# Mutating a minibinder against a TetR family regulator

A methionine on the target's first helix lay in the middle of the binding site, where a leucine, a tyrosine and another methionine from the binder gathered around it. The target was a TetR family transcriptional regulator from Actinomycetes, and the binder was a 66-residue minibinder.

Target sequence: MRTVDPVRHRERRMAIVGAALELFATQGLAGTTTAEIARAAGISSGALFHYFPSKRAVFLALFDADREEWDEAFAAARRQPDPWTALTGIVDRLAAEAAHPLMAGLVVEVLAQAHRDPEVAGLVAANDRRMLAGVAELVERMCRDGSADPGMPAATAARWVLTLTDAFQTRGYPEPDRDRAAEAATATLLIARVLRRTGPGSPGRPRRRTG

Starting binder: DEDVPLGFLSLGGMYEYGKEFKDFAKAFREANDDDDDDEEDEEDEDEMTEDAFDAFHDYMAARARR

In silico complex, binder last:
Amino acid sequence: MRTVDPVRHRERRMAIVGAALELFATQGLAGTTTAEIARAAGISSGALFHYFPSKRAVFLALFDADREEWDEAFAAARRQPDPWTALTGIVDRLAAEAAHPLMAGLVVEVLAQAHRDPEVAGLVAANDRRMLAGVAELVERMCRDGSADPGMPAATAARWVLTLTDAFQTRGYPEPDRDRAAEAATATLLIARVLRRTGPGSPGRPRRRTG
Amino acid sequence: DEDVPLGFLSLGGMYEYGKEFKDFAKAFREANDDDDDDEEDEEDEDEMTEDAFDAFHDYMAARARR
């Protein structure tokens, strides 16, 4: 077996995990075999074992990839000077991912595993804490600059923003052909109402002037 | 010949990445395999997989630089 540098090693693991997503979304973890994963990835069983000792290891690697994606997304959001633009970017990413044809089945499988497996439950909870903290920071910035007045603590408002976006994922199961752009636009409207956002062109409110 | 690290991918992006590798690896094996052989060694198949991964890395790096 050739020595592989860490960057290429990660790429190969992600290719394998990506190939396994359809199996997990349609057959579940219990209904999937390592032989099926190897076939779906276009690799030998020996090569698969080199990267993952079990199908459970392949499944758990989804959470590492998700954590990495969202860490970078919130790092970018922190650099955005306008917290509303940052927040709508987060919502757009969530809506786009929720609209993927496999997402509804994958969400169902993840929740089923979390119900039965404390390690998966812990990873789901850690993801939720990360999302909540990131969104709450953006809401806090909006409250500080006067562009939001949700009438509740920022962390509570952030929880309800995430509750709304979680519904995108669960609604994806019965509505696989949702228009992502329209869904994101509606979510943005509803979130602005939850936050009681004051923005340009809002009827009946004075435009806020800085400096 | 430059390594371009794979960026952070959404779950949907990761799915597409895996599909792309599978298609690439199939074409790579067809171009490089003597598939009229009645018996194939597991070591040969593992080596072909590793070669496909290396070729895919180079392919994706070249494409990313467009």

The binder met the target with an N-terminal loop and two helices. Nothing here was measured: the structures were computed, and each mutation's effect was inferred from the predicted interface. Each design was made from the best one so far, called the template, and compared with it.

## L to D at position 6

Changing L to D at position 6 left predicted affinity about the same, and the template kept leucine. In the binder's loop, L6 had rested against target E11 and M14 and made backbone hydrogen bonds to target R10 and E11. Aspartate held no lasting contact, so the contacts did not explain why the loss was tolerated.

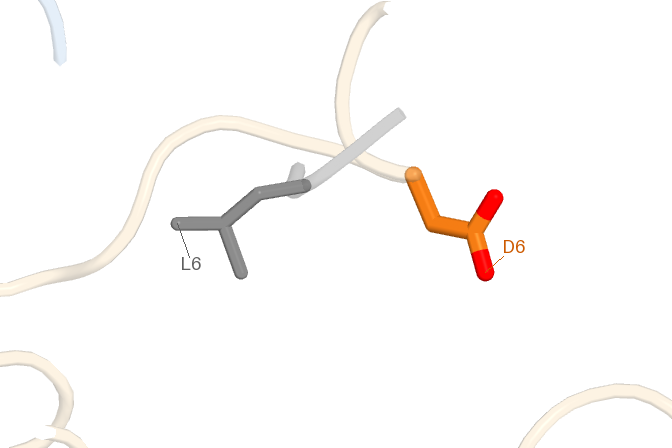
L to D at position 6, with the old binder laid onto the new pose, the old side chain gray and the new one orange; target residues, blue in close-ups, were too distant to draw. Only one of the repeated predictions is pictured each time, with dashes for its possible hydrogen bonds; the text counts only contacts that most of the models share.

## Y to I at position 15

With Y to I at position 15, the design came out ahead in the prediction and became the template. On the binder's first helix, tyrosine had lain against target L21, H100 and L102 and hydrogen-bonded to target E22. Isoleucine covered the same patch without that bond.

Nearby, binder L11 reached target L62, and binder E16 gained a hydrogen bond to target H100. Farther off, binder E50 exchanged a hydrogen bond to target Y51 for packing against target R2. The smaller hydrophobic side chain may have let the helix settle more closely onto this leucine-rich surface.

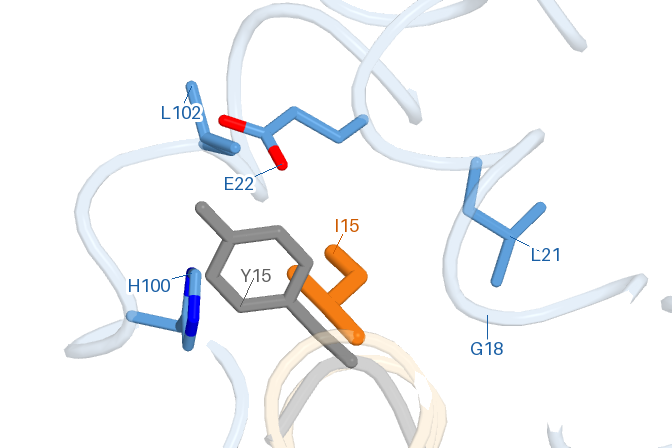
Y to I at position 15, with target G18, L21, E22, H100 and L102.

## E to S at position 16

Predicted affinity was lower after E to S at position 16, so glutamate stayed. This first-helix residue had leaned on target H100 and hydrogen-bonded to it, whereas serine made no steady contact. Binder M14 also lost target V17, and binder E50 lost contacts with target M1 and R2. Serine lacks both the reach and the charge of glutamate, and either could have mattered.

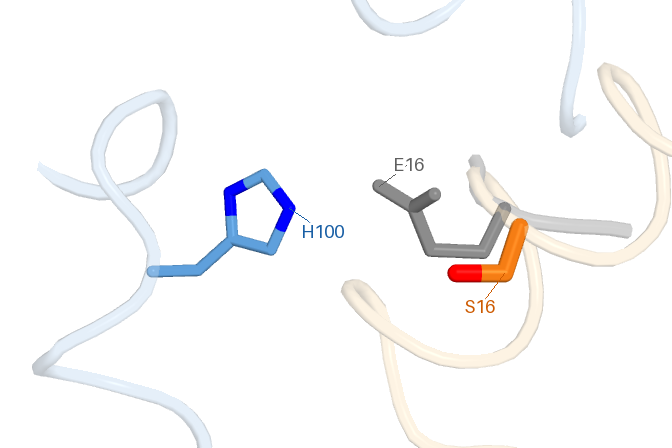
E to S at position 16, beside target H100.

## F to P at position 8

The mutation F to P at position 8 gave higher predicted affinity and was carried forward alongside I15. In the binder's loop, phenylalanine had touched target R10, E68 and E72, while proline kept only the glutamates. Because no contact was gained, the explanation may lie in shape. Proline restricts the backbone and could have steadied the loop, while also removing a large aromatic ring from a charged surface.

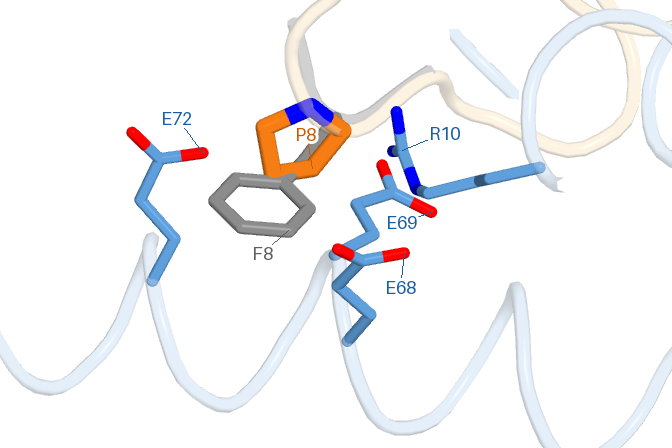
F to P at position 8, with target R10, E68, E69 and E72.

## E to Q at position 43

The design with E to Q at position 43 came out level in the prediction and was not adopted. Neither side chain at this second-helix position held on to the target, which probably explains why removing the charge mattered little.

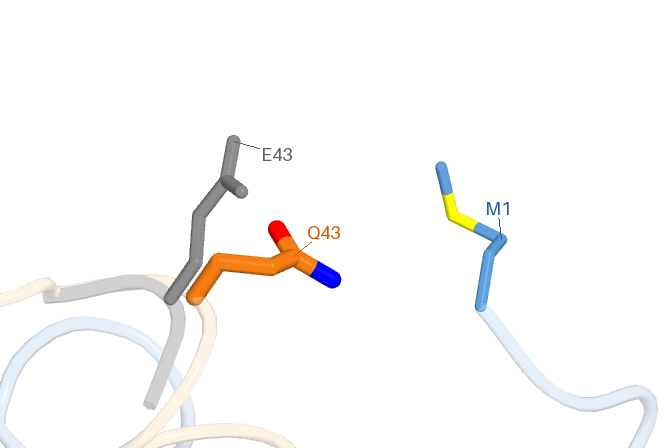
E to Q at position 43, with target M1.

## Y to F at position 17

Replacing the residue, Y to F at position 17, put the design behind in the prediction, and tyrosine was retained. On the first helix, phenylalanine preserved tyrosine's packing against target M14 and A15 and added target E11. However, binder L6 left target R10, E11 and M14 for target R93 and A96, and binder V4 met target D92. The tyrosine hydroxyl may have helped position the loop, although it made no hydrogen bond to the target.

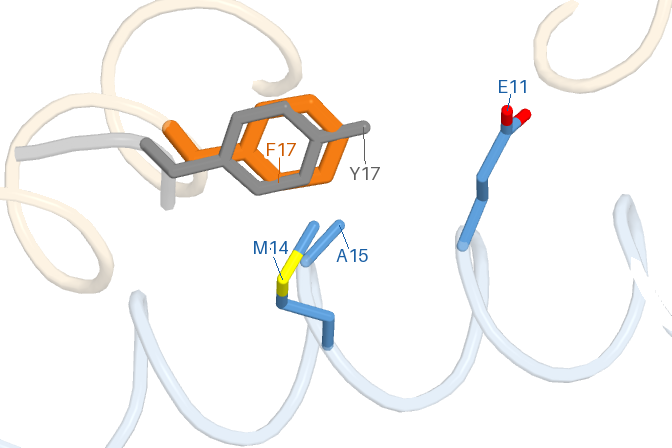
Y to F at position 17, with target E11, M14 and A15.

## G to A at position 18

Predicted affinity hardly moved with G to A at position 18, and the template kept glycine. Alanine's methyl group, on the first helix, rested on target A15, G18 and A19, which glycine had only grazed. Other contacts shifted both ways: binder M14 traded target V17 for L21 and binder E50 gained target Y51, but binder L11 lost target L62 and binder I15 lost target L102. The gains and losses may have cancelled.

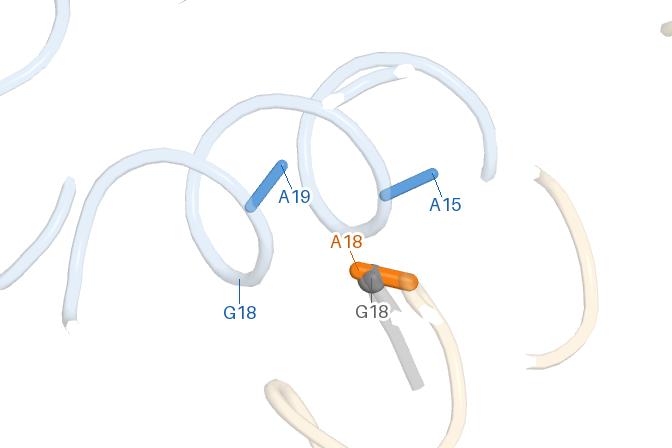
G to A at binder position 18, with target A15, G18 and A19.

## E to N at position 16

The design carrying E to N at position 16 came out far behind in the prediction and was set aside. Asparagine still hydrogen-bonded to target H100, so the contacts did not account for the drop. Both serine and asparagine shortened the side chain and removed its charge, suggesting that a hydrogen bond alone could not replace glutamate. Why asparagine cost more remained unclear.

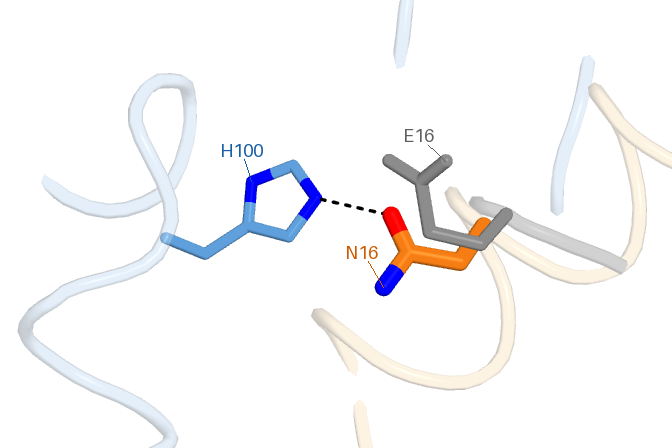
E to N at position 16, beside target H100.

## P to R at position 8

Mutating P to R at position 8 lowered predicted affinity, and proline stayed. Arginine might seem a natural partner for target E68 and E72, but it only packed against them, as proline had, and formed no salt bridge. Meanwhile, binder L11 lost target L62 and L106. A less constrained loop may have seated that leucine less well.

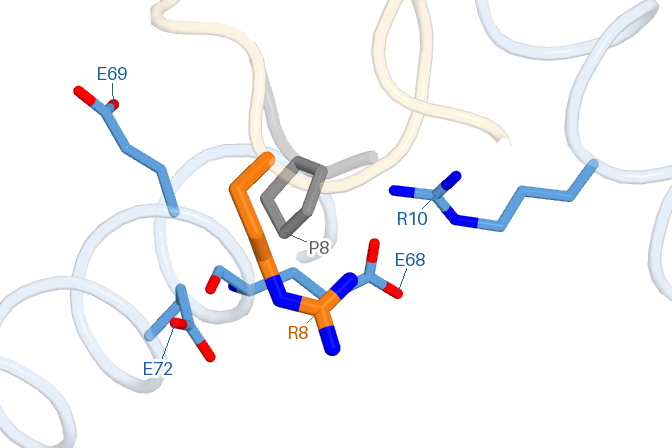
P to R at position 8, with target R10, E68, E69 and E72.

## M to I at position 14

The prediction was essentially unchanged by M to I at position 14, so the template kept methionine. From the first helix, binder M14 had touched target M14, V17 and A65. The shorter isoleucine lost A65, and binder D58 lost its salt bridge to target R8. Hydrophobic contact with target M14 and V17 apparently sufficed here.

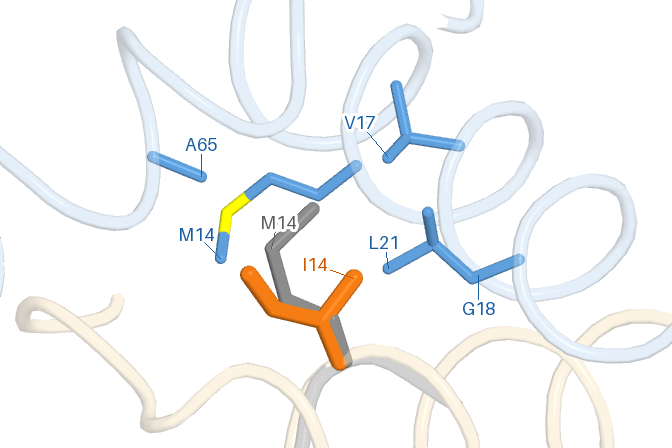
M to I at binder position 14, with target M14, V17, G18, L21 and A65.

## E to Y at position 47

After E to Y at position 47, predicted affinity was much lower, and the mutation was dropped. Glutamate on the second helix had only brushed target R2, and tyrosine found no stable partner. The larger changes lay elsewhere: binder T49 lost its hydrogen bond to the backbone of target S44, and binder L6 lost its hold on target R10 and M14. The bulky ring may have disturbed how the whole binder sat.

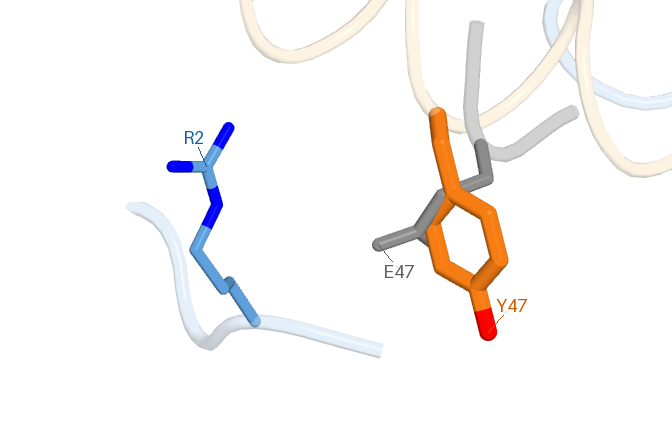
E to Y at position 47, with target R2.

## P to K at position 8

With P to K at position 8, the design fell behind in the prediction, and proline again stayed. Lysine touched target E72 but lost target E68, and made no salt bridge. Binder L9 also came away from target M14, and binder E50 from target R2. Proline had now outdone phenylalanine, arginine and lysine, which suggested that a compact, rigid residue mattered more here than complementary charge.

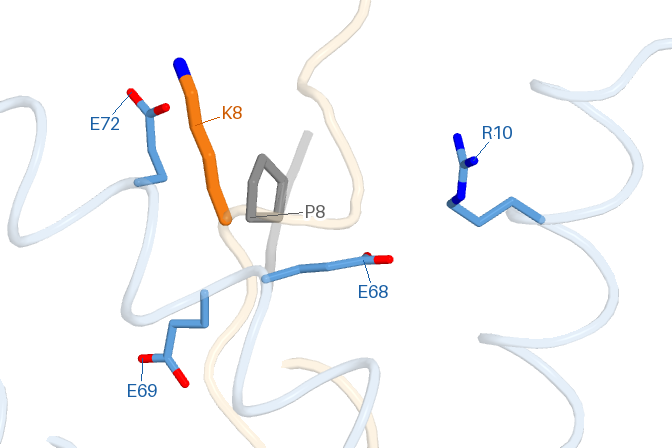
P to K at position 8, with target R10, E68, E69 and E72.

## L to K at position 9

The mutation L to K at position 9 brought far lower predicted affinity and was not kept. This loop leucine had rested on target M14. Lysine instead formed a salt bridge with target E72 and a backbone hydrogen bond to target R93.

The loop rearranged with it: binder P8 moved from target E68 to target M14, and binder L6 lost target R10 and M14. The new polar contacts apparently could not compensate for removing a hydrophobic anchor and displacing its neighbors.

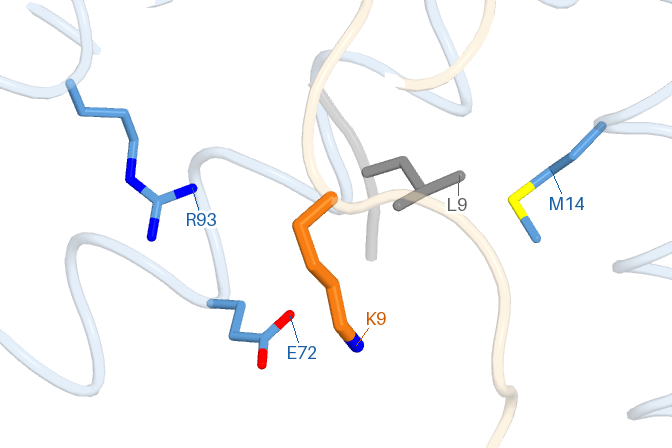
L to K at position 9, with target M14, E72 and R93.

## D to A at position 51

Predicted affinity held steady with D to A at position 51, and the template was unchanged. Aspartate on the second helix had formed a salt bridge with target R2, whereas alanine made no lasting contact. Binder E50 and D54 also let go of that arginine. Target R2 lay in a loop near the chain's end, where exposed ion pairs may contribute little.

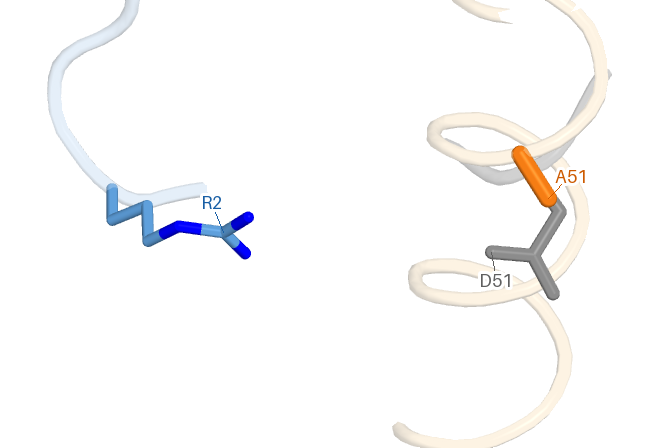
D to A at position 51, with target R2.

## E to Q at position 47

The design with E to Q at position 47 roughly tied with the template in the prediction and did not replace it. Glutamine lost the glancing contact with target R2, and the salt bridges from binder D51 and D54 to that arginine disappeared, again at little cost. Since neutral glutamine was tolerated, the earlier tyrosine penalty probably reflected its ring more than the missing charge.

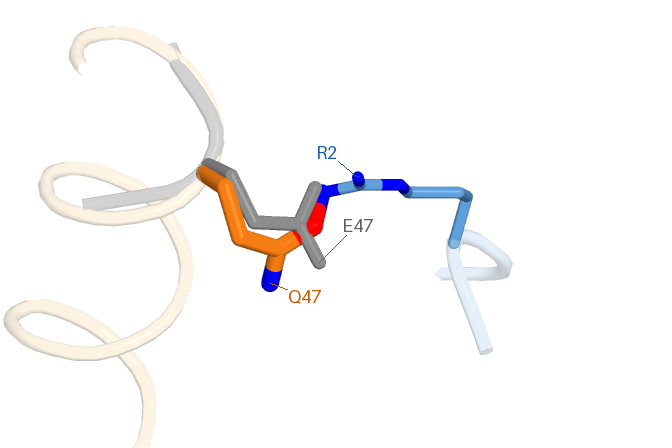
E to Q at position 47, with target R2.

## K to Q at position 19

Changing K to Q at position 19 made no clear difference to predicted affinity, so lysine remained. Its salt bridge from the first helix to target E22 was lost, and glutamine found no replacement. Nearby packing shifted, with binder S10 gaining target E97 and binder L11 losing target L62, among other changes. As at position 15, a polar contact with target E22 appeared dispensable.

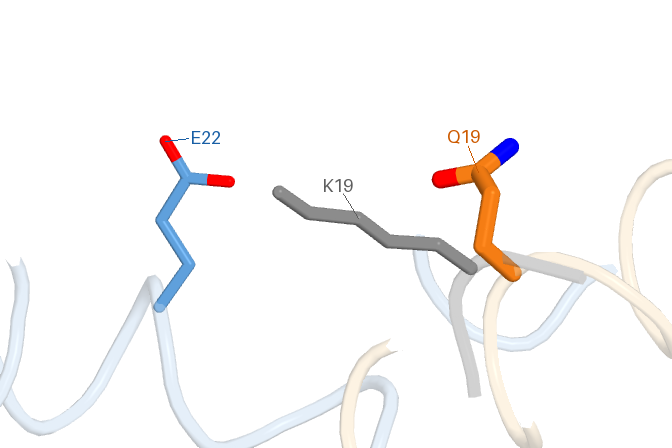
K to Q at position 19, with target E22.

## D to I at position 54

Predicted affinity was lower with D to I at position 54, and aspartate was retained. From the second helix, D54 had formed salt bridges with target R2, R8 and R12, but isoleucine merely grazed R12. Binder D58 also lost target R8, and binder E50 and D51 lost target R2. Because contacts with R2 had been expendable earlier, the penalty more likely came from target R8 and R12.

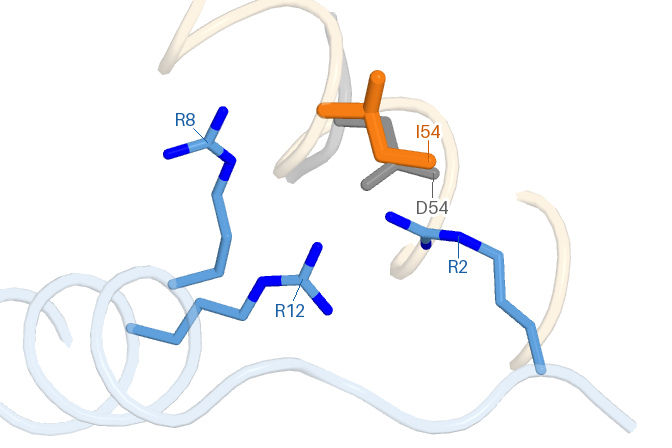
D to I at position 54, with target R2, R8 and R12.

## T to F at position 49

The mutation T to F at position 49 left the design far behind in the prediction, and threonine stayed. On the second helix, it had fitted against target I43 and A47 while hydrogen-bonding to the backbone of target S44. Phenylalanine lost that bond and A47, lying against target R12, I43 and Y51 instead. Binder F21 lost target I43, and binder F53 lost target I16, suggesting that the new ring crowded its aromatic neighbors.

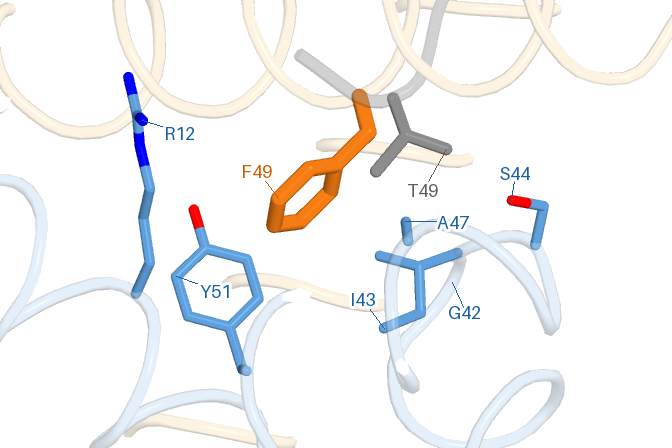
T to F at position 49, with target R12, G42, I43, S44, A47 and Y51.

## The resulting binder

The best design combined Y to I at position 15 with F to P at position 8. It came out far ahead of the starting binder in the prediction, although confidence in its modelled interface was moderate.

Final sequence: DEDVPLGPLSLGGMIEYGKEFKDFAKAFREANDDDDDDEEDEEDEDEMTEDAFDAFHDYMAARARR

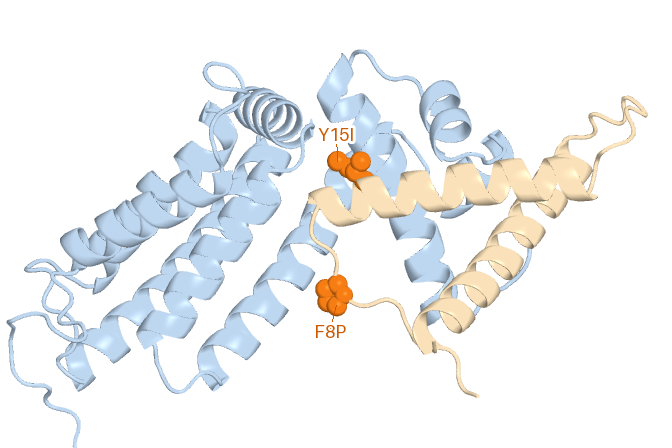
The whole final complex, with the target pale blue, the binder pale orange and the mutated side chains, P8 and I15, as orange spheres.

## What this target wanted from a binder

In the binder's loop, the predictions favored rigid proline at position 8, against target E68 and E72, and hydrophobic leucine at 9, against target M14. On the first helix, they favored compact isoleucine at 15 beside target L21 and L102, glutamate at 16 facing target H100, and tyrosine at 17. On the second helix, they favored small, hydrogen-bonding threonine at 49 near target S44, and acidic aspartate at 54 facing target R8 and R12. Binder L11, F21 and F53 also supplied hydrophobic packing, but were never mutated.

Individual mutations at binder positions 6, 14, 18, 19, 43 and 51 were tolerated, as was glutamine at 47, and salt bridges to target R2 and E22 seemed optional. The predictions argued against basic residues at binder positions 8 and 9, shorter neutral residues at 16, removing the hydroxyl at 17, aromatic bulk at 47 or 49, and a hydrophobic replacement for the acid at 54.